The target is a CCHC-type zinc finger protein from Amborella trichopoda, possibly just one domain of it: MSTAKELWEVLEAKYKEDACRKKYLISRYLNFKITEENLVLAQIHDFQIIANELASNGIKFDNLFHVEAIIDKLLPSWKDYKNTLMHKSEDFSLEQLMTHLRIEEETRLRDKKEYKSQMAIRAHAVEGSRKKKPTTEKGMKIEDNKEEKKDSKV

The starting design is a 68-residue minibinder: MIKKIEKKKKKIAKLEVIEGLYDALEYYRKRYKKLKKGSDGPYNYFFMRKMIKGIQRQIKKFSEEIFQ

Co-folded model of the target and the binder:
């Protein structure tokens, strides 16, 4: 009697622990958030680790759902690109999506670096323009002239 | 007897996992209800509906695995 009770408790604890782990992994998957503090692709790779842990536990979301979950989680600052991906999400394999995201992030990093370089060049030009005194500083309101970060809209 | 108890506990554990998927479904349904057509872009309604349908497919798949 006590041995049968002990076996029942062991089995209950085993299956309860397993269910808790799976529910935790589902929660981690759904609540995973990409932030501005780190590279987007690196964070998506962390998300992939969670998805792989789910799959090894027998919970595999279909590939389309996973592709769409990644798109859904993209940064608000990527809004226009995200909307483009949402329109054609069914056209992507996971591998194709990751390639597109890598290229987009590399482009954004390059543009950010180029913008900072142009702002430094224009700071020198403004100093020289003060000496020459053409019309000058109104021309600095060109779009690539925005100081802090450039694509600052929404 | 032991096998019967184990099968029952395993089934209950799987139903707890299904409950987690229903929580996920509710999450996307709440987001869908808060969207106003056109306010967040033309595809947000369709995209949230696809996410909801995707979770419903996963629930169906896991439910079928329970009853095999």
């Amino acid at each position: 009697m006590s041995t049968a009770k002990e076996l029942w408790e062991v089995l209950e604890a085993k299956y309860k622990e397993d269910a808790c782990r799976k529910k935790y992994l589902i929660s981690r998957y759904l609540n995973f958030k990409i932030t501005e503090e780190n590279l987007v692709l690196a964070q998506i790779h962390d998300f992939q680790i969670i998805a792989n842990e789910l799959a090894s536990n027998g919970i595999k979301f279909d590939n389309l759902f996973h592709v769409e979950a990644i798109i859904d989680k993209l940064l608000p600052s990527w809004k226009d690109y995200k909307n483009t991906l949402m329109h054609k999400s069914e056209d992507f394999s996971l591998e194709q999506l990751m390639t597109h995201l890598r290229i987009e992030e590399e482009t954004r990093l390059r543009d950010k670096k180029e913008y900072k370089s142009q702002m430094a060049i224009r700071a020198h030009a403004v100093e020289g323009s003060r000496k020459k005194k053409p019309t000058t500083e109104k021309g600095m309101k060109i779009e690539d002239n925005k100081e802090e970060k450039k694509d600052s809209k929404v | 007897m032991i096998k019967k108890i184990e099968k029952k506990k395993k089934k209950i554990a799987k139903l707890e996992v299904i409950e987690g998927l229903y929580d996920a479904l509710e999450y996307y349904r709440k987001r869908y209800k808060k969207l106003k057509k056109g306010s967040d872009g033309p595809y947000n309604y369709f995209f949230m509906r696809k996410m909801i349908k995707g979770i419903q497919r996963q629930i169906k798949k896991f439910s079928e695995e329970i009853f095999q």

The site is mostly helical. The binder's first helix runs along target residues L7, L11 and Y15, past K22 and K23, to I26 and L30. Its second helix covers the target's hydrophobic F61, F65 and M86 and meets the acidic D62, E68, D72 and E90.

All structures here are computer models, and the binding outcomes are predictions drawn from them, not measurements. Each trial alters the current lead, the best design so far, beginning with the starting design.

## Trial 1: Q58K

Should Q58K be considered a gain-of-binding mutation?

Result: No, it is predicted to lose a great deal of binding. Binder Q58, on the second helix, rests against target F61 and hydrogen-bonds to D62. Lysine might seem a natural partner for that aspartate, yet the variant cannot be placed reliably on the target. The spot may need glutamine's shorter, neutral amide, which both donates and accepts hydrogen bonds.

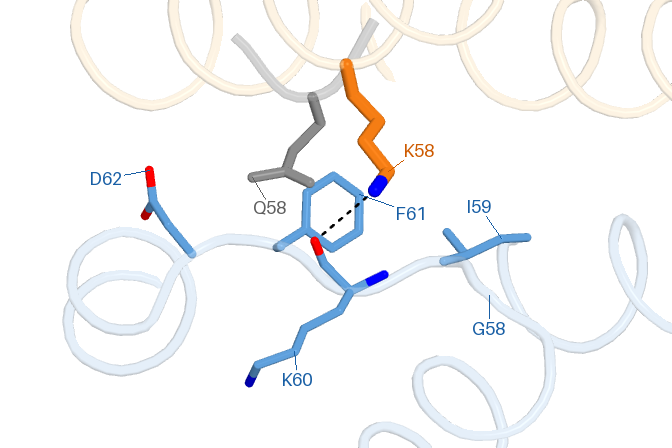
Q58K beside target K60, F61 and D62, with the old side chain gray, the new one orange and target residues blue. In every panel, a dashed line is a polar contact in that particular model; the description keeps to bonds found in a majority of the models.

## Trial 2: E6L and G54Y

Is there any binding benefit from E6L with G54Y?

Result: None. The pair is a severe predicted liability, leaving no dependable binding arrangement. On the first helix, leucine cannot keep binder E6's hydrogen bond to target Y15. On the second, G54 only grazes target F65, and there may be no room for tyrosine. Either mutation could be responsible.

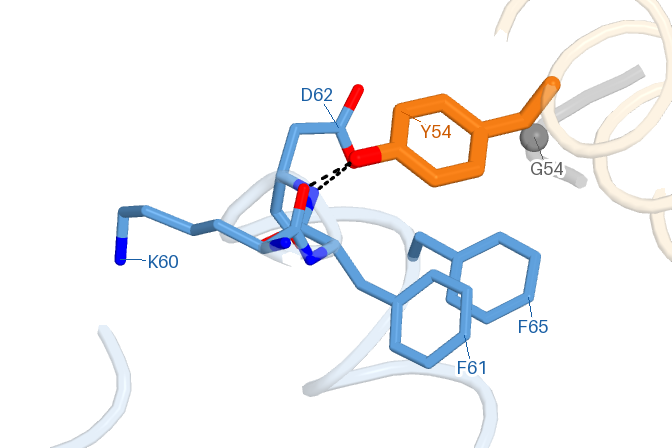
G54Y near target F61, D62 and F65.

## Trial 3: N44L

Does binding get worse or better with N44L?

Result: Most likely neither, by prediction, so the starting design stays. Binder N44, on the second helix, only brushes target N83 and M86. Leucine settles against M86, a sensible hydrophobic pairing, but binder F62 loses contact with target I59. The gain and loss may cancel.

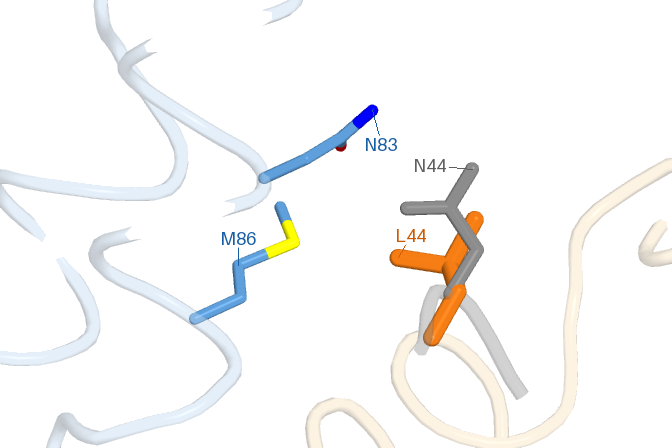
N44L with target N83 and M86.

## Trial 4: E65K

What does E65K do to affinity for the target?

Result: It raises predicted affinity, and the variant becomes the current lead. Neither side chain holds a contact with the target from this position, late in the second helix. The binder shifts, however: its E16 gains a salt bridge to target K22, A24 meets target F61, and Y27 hydrogen-bonds to the backbone of target L30, while F62 leaves target I59. The charge reversal presumably acts indirectly.

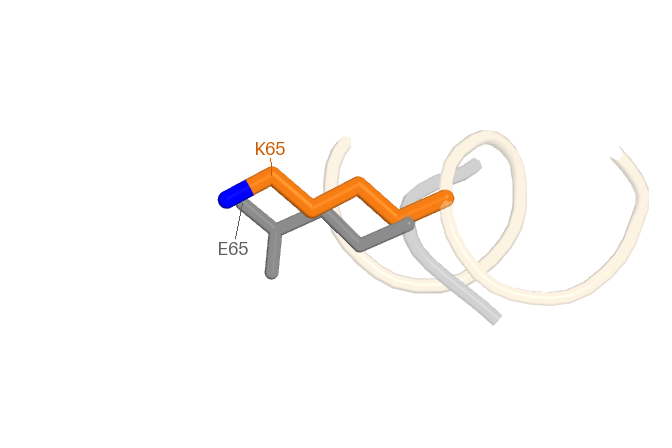
E65K, with the old binder laid onto the new pose and no target residue close enough to draw.

## Trial 5: E16R and Y27R

If you tried E16R with Y27R, what would you anticipate for binding?

Result: A steep predicted decline, with no trustworthy placement of the binder. Both positions lie on the first helix. Arginine at 16 puts a positive charge where glutamate pairs with target K22, which could turn attraction into repulsion. Arginine at 27 removes the ring lying against target L30. This trial alone cannot separate the two.

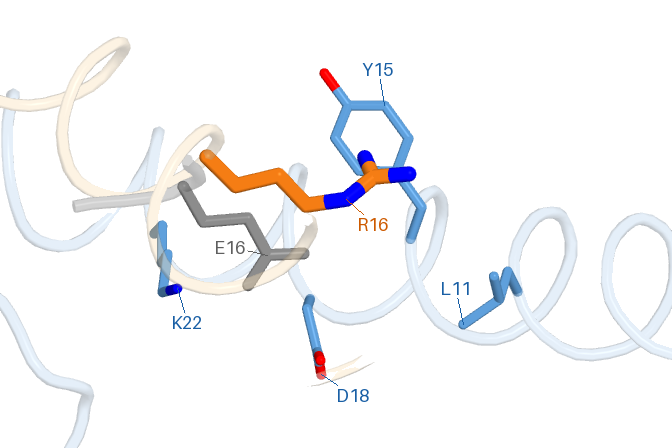
E16R, laid onto the earlier design's pose, near target Y15, D18 and K22.

## Trial 6: I55E and Q58G

Do I55E and Q58G make a gain-of-binding variant?

Result: No, predicted binding falls sharply, and no convincing complex forms. On the second helix, I55E puts a charge where isoleucine covers target F65, and burying a carboxylate is usually costly. Q58G removes a side chain that hydrogen-bonds to the backbone of target D62. Both are plausible causes.

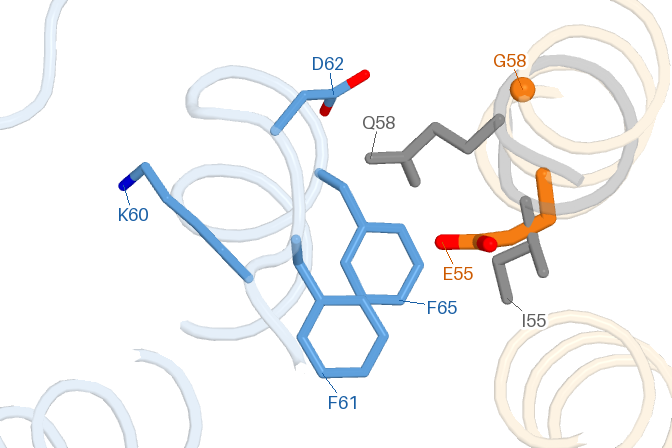
I55E and Q58G, laid onto the earlier design's pose, near target F61, D62 and F65.

## Trial 7: E19L

Does E19L bring any binding benefit?

Result: None. It is a predicted liability. In the current lead, first-helix E19 has no lasting target contact, and leucine finds none either. The binder moves, gaining a hydrogen bond from Y43 to target H87 but losing its E16 salt bridge, A24 packing and Q58 hydrogen bond. Those losses may explain the decline, though local contacts do not explain the movement.

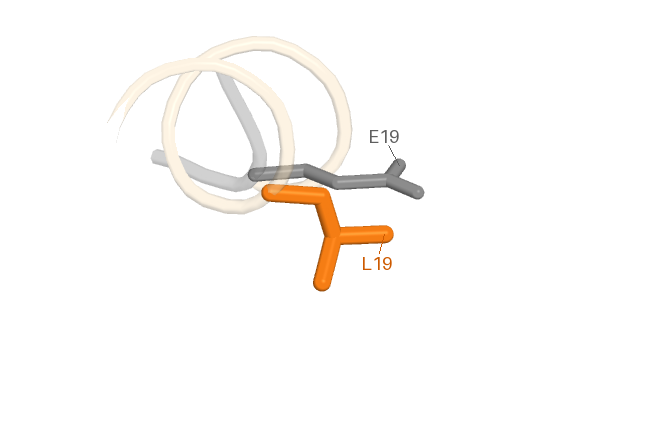
E19L, with the old binder laid onto the new pose and no target residue within drawing range.

## Trial 8: K8F and N44F

Can you tell whether binding gets worse or better with K8F and N44F?

Result: Far worse, the prediction says. On the first helix, F8 reaches target W8, where lysine has no stable partner. F44 lies against target M86, as asparagine does in the current lead. But the binder repositions and gives up the E16, A24 and Y27 contacts gained in trial 4. New aromatic packing apparently cannot repay that cost.

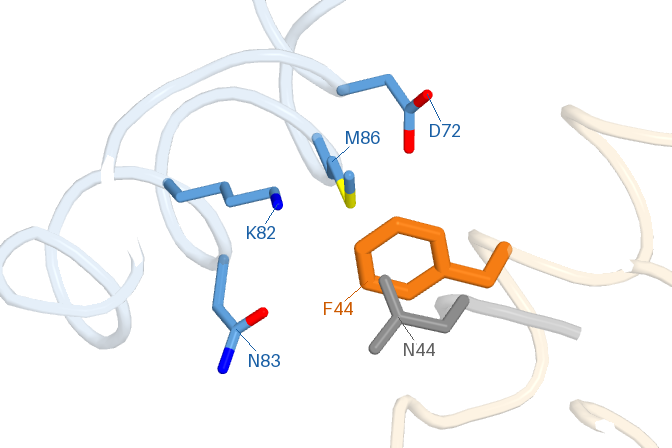
N44F among target D72, K82, N83 and M86.

## Trial 9: I5L and A13E

What do I5L and A13E together do to affinity?

Result: They reduce predicted affinity. Both first-helix positions go from glancing contacts to fuller ones: L5 nestles against target W8, L11 and Y15, and E13 forms a salt bridge with target K22. Yet binder E16 loses its own bridge to K22, and the A24 contact with target F61 and the Q58 hydrogen bond also go. E13 may simply compete with E16 for one lysine.

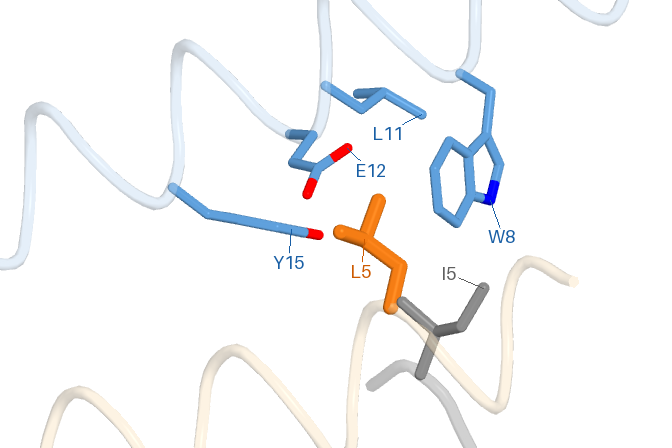
I5L near target W8, L11 and Y15, with the old binder laid onto the new pose.

## Trial 10: K8R and K50N

What outcome would you anticipate from K8R with K50N?

Result: A large decline in predicted binding, with the binder's placement left uncertain. K8R is a conservative change at a position without a regular target partner. Second-helix K50, however, forms salt bridges with target E68 and E90 and hydrogen-bonds to S89. Short, neutral asparagine cannot replace those bridges, making it the likelier cause, though it is not tested alone.

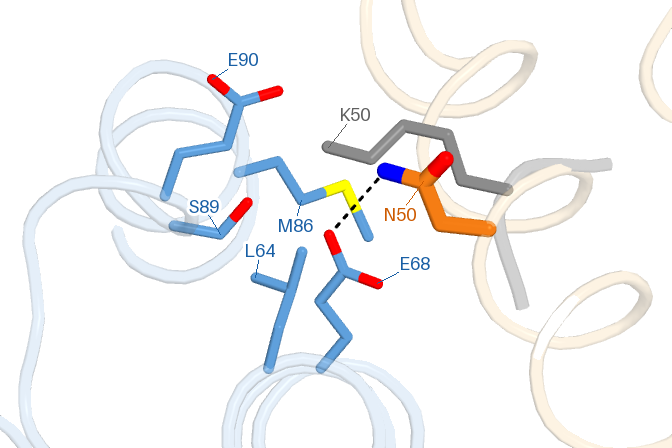
K50N with target E68, S89 and E90.

## Trial 11: Y43A and F47M

Should Y43A with F47M count as a gain-of-binding variant?

Result: Yes, it gains predicted binding, and both mutations join the current lead. On the second helix, Y43 leans on target H87, whereas alanine meets N83. F47 touches target E68, I71, D72 and M86, whereas methionine touches D72, K82 and M86. Binder F46 and K50 now reach M86 too, as N44 leaves it. Removing two rigid rings may let the helix seat better, but neither mutation can take sole credit.

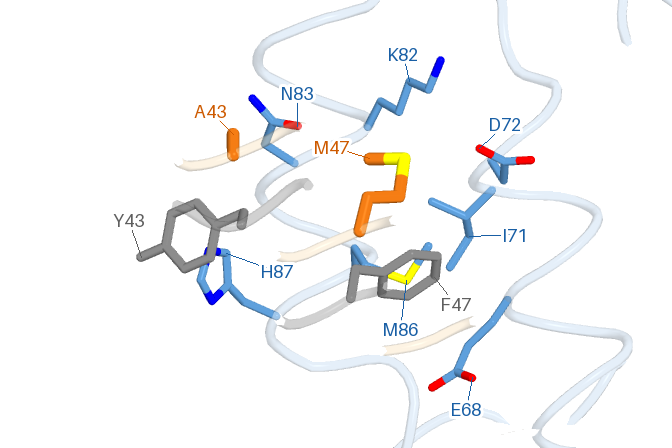
Y43A and F47M facing target D72, K82, N83, M86 and H87.

## Trial 12: R31F and M51L

Any binding benefit from R31F with M51L?

Result: None. They are a major predicted liability. First-helix R31 forms a salt bridge with target D72, while phenylalanine finds no consistent partner. Second-helix M51 fits against target F65, E68 and A69; branched leucine keeps E68 and meets D72 but leaves the other two. The binder shifts and also loses its bridges to target K22 and K23. Either mutation might unseat it.

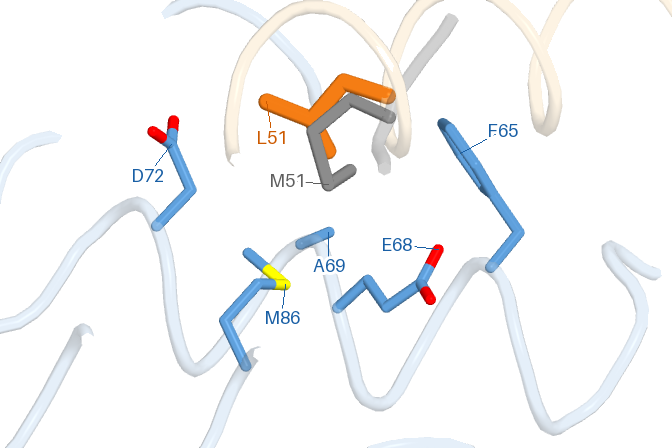
M51L near target F65, E68, A69 and D72.

## Trial 13: K37A

Is binding worse or better with K37A?

Result: Most likely neither, as modeled, so the current lead stands. Position 37 sits in the binder's loop, where neither lysine nor alanine engages the target steadily. Binder K9 picks up a contact with target Y15, apparently to little effect.

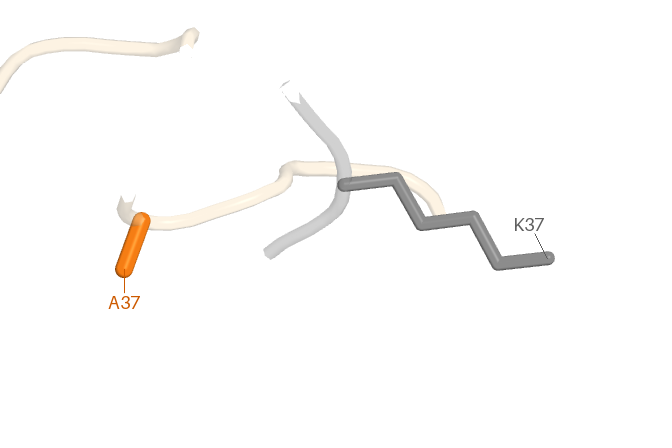
K37A, with the old binder laid onto the new pose and no target residue near enough to show.

## Trial 14: Y27R

What does Y27R alone do to affinity?

Result: It leaves predicted affinity about the same and is not kept. Arginine trades tyrosine's packing and backbone hydrogen bond at target L30 for a hydrogen bond to target N31. The binder shifts, losing salt bridges to target K22 and K23 but gaining packing on Y15, K22 and I26. This tolerance points toward E16R as the trouble in trial 5, although the current lead has changed since then.

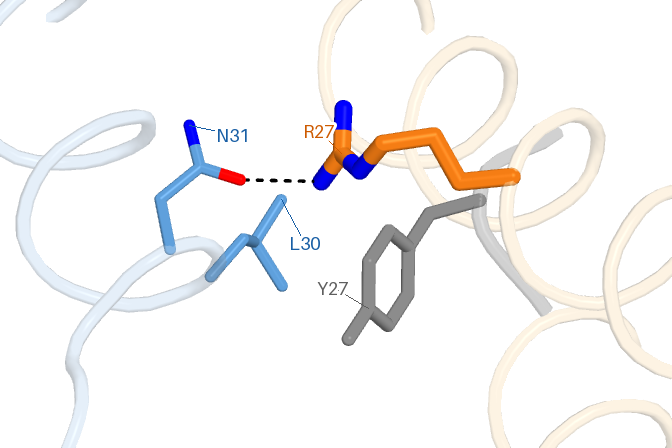
Y27R beside target L30 and N31, with the old binder laid onto the new pose.

## Trial 15: I5M and N44L

If you tried I5M with N44L, what would you expect?

Result: An improvement in predicted binding, and both are carried forward. Neither original residue has a firm target contact in the current lead. Now binder M5 reaches target L7 and L11, L44 covers target M86, and M47 extends to target E68 and I71, though a few other contacts lapse. Both new side chains meet hydrophobic partners. N44L is neutral in trial 3, so the gain may come from M5, the combination, or L44's altered neighbors.

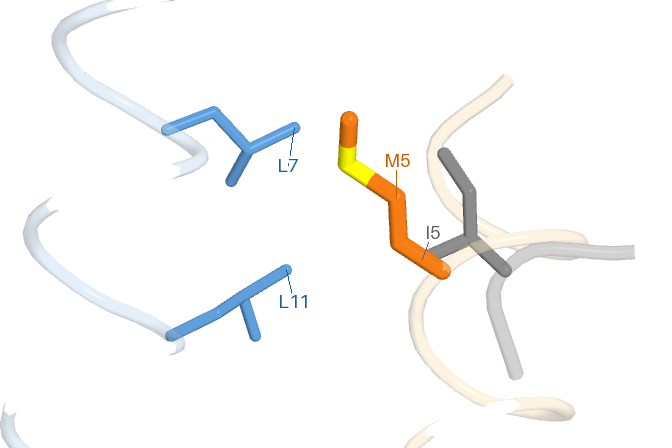
I5M with target L7 and L11, the old binder laid onto the new pose.

## Trial 16: A43M

Is A43M a gain-of-binding mutation?

Result: No, it brings a large predicted loss. Binder A43 sits against target H87, while methionine reaches K79 and N83 instead. The binder shifts, its E16 leaving target K22 and its M5 leaving target L7. Size alone is an incomplete explanation, since earlier leads accommodate tyrosine here; methionine's new contacts may draw the helix out of position.

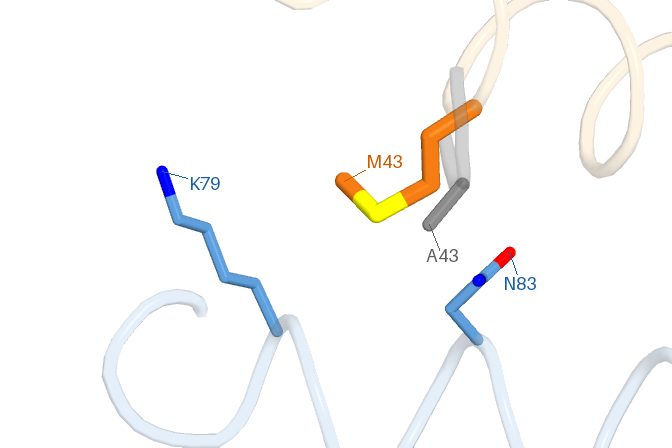
A43M near target K79 and N83, with the old binder laid onto the new pose.

## What this target wants

The best design carries I5M, Y43A, N44L, F47M and E65K: MIKKMEKKKKKIAKLEVIEGLYDALEYYRKRYKKLKKGSDGPALYFMMRKMIKGIQRQIKKFSEKIFQ

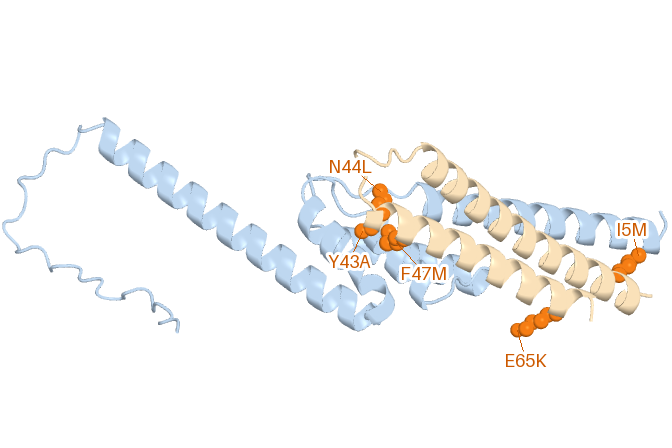
The final complex, with the target pale blue, the binder pale orange and side chains that differ from the start as orange spheres.

This design is predicted to bind far better than the start, with a confidently modeled interface.

The predictions favor a hydrophobic center: binder L21 and A24 against target F61, and Y28, M51 and I55 against target F65. Around target M86 and H87 they favor small A43, nonpolar L44 and flexible M47 together, while M5 covers target L7 and L11.

They also favor matched charges around that center: acidic binder residues at 16, 19 and 23 for target K22 and K23, R31 for target D72, and K50 for target E68 and E90. Position 58 does best with glutamine's hydrogen-bonding amide among the residues tried, position 27 accepts tyrosine or arginine, and K65 helps without a direct contact.

The single mutations to avoid are Q58K, A43M and E19L. Paired trials also argue, less conclusively, against removing the charges at 16, 31 and 50, or putting charge at 55 or bulk at 54. Above all, the predictions favor new contacts that preserve the wider interface: the E16 bridge to target K22 disappears in several losing variants, though the neutral Y27R suggests that its loss can be offset.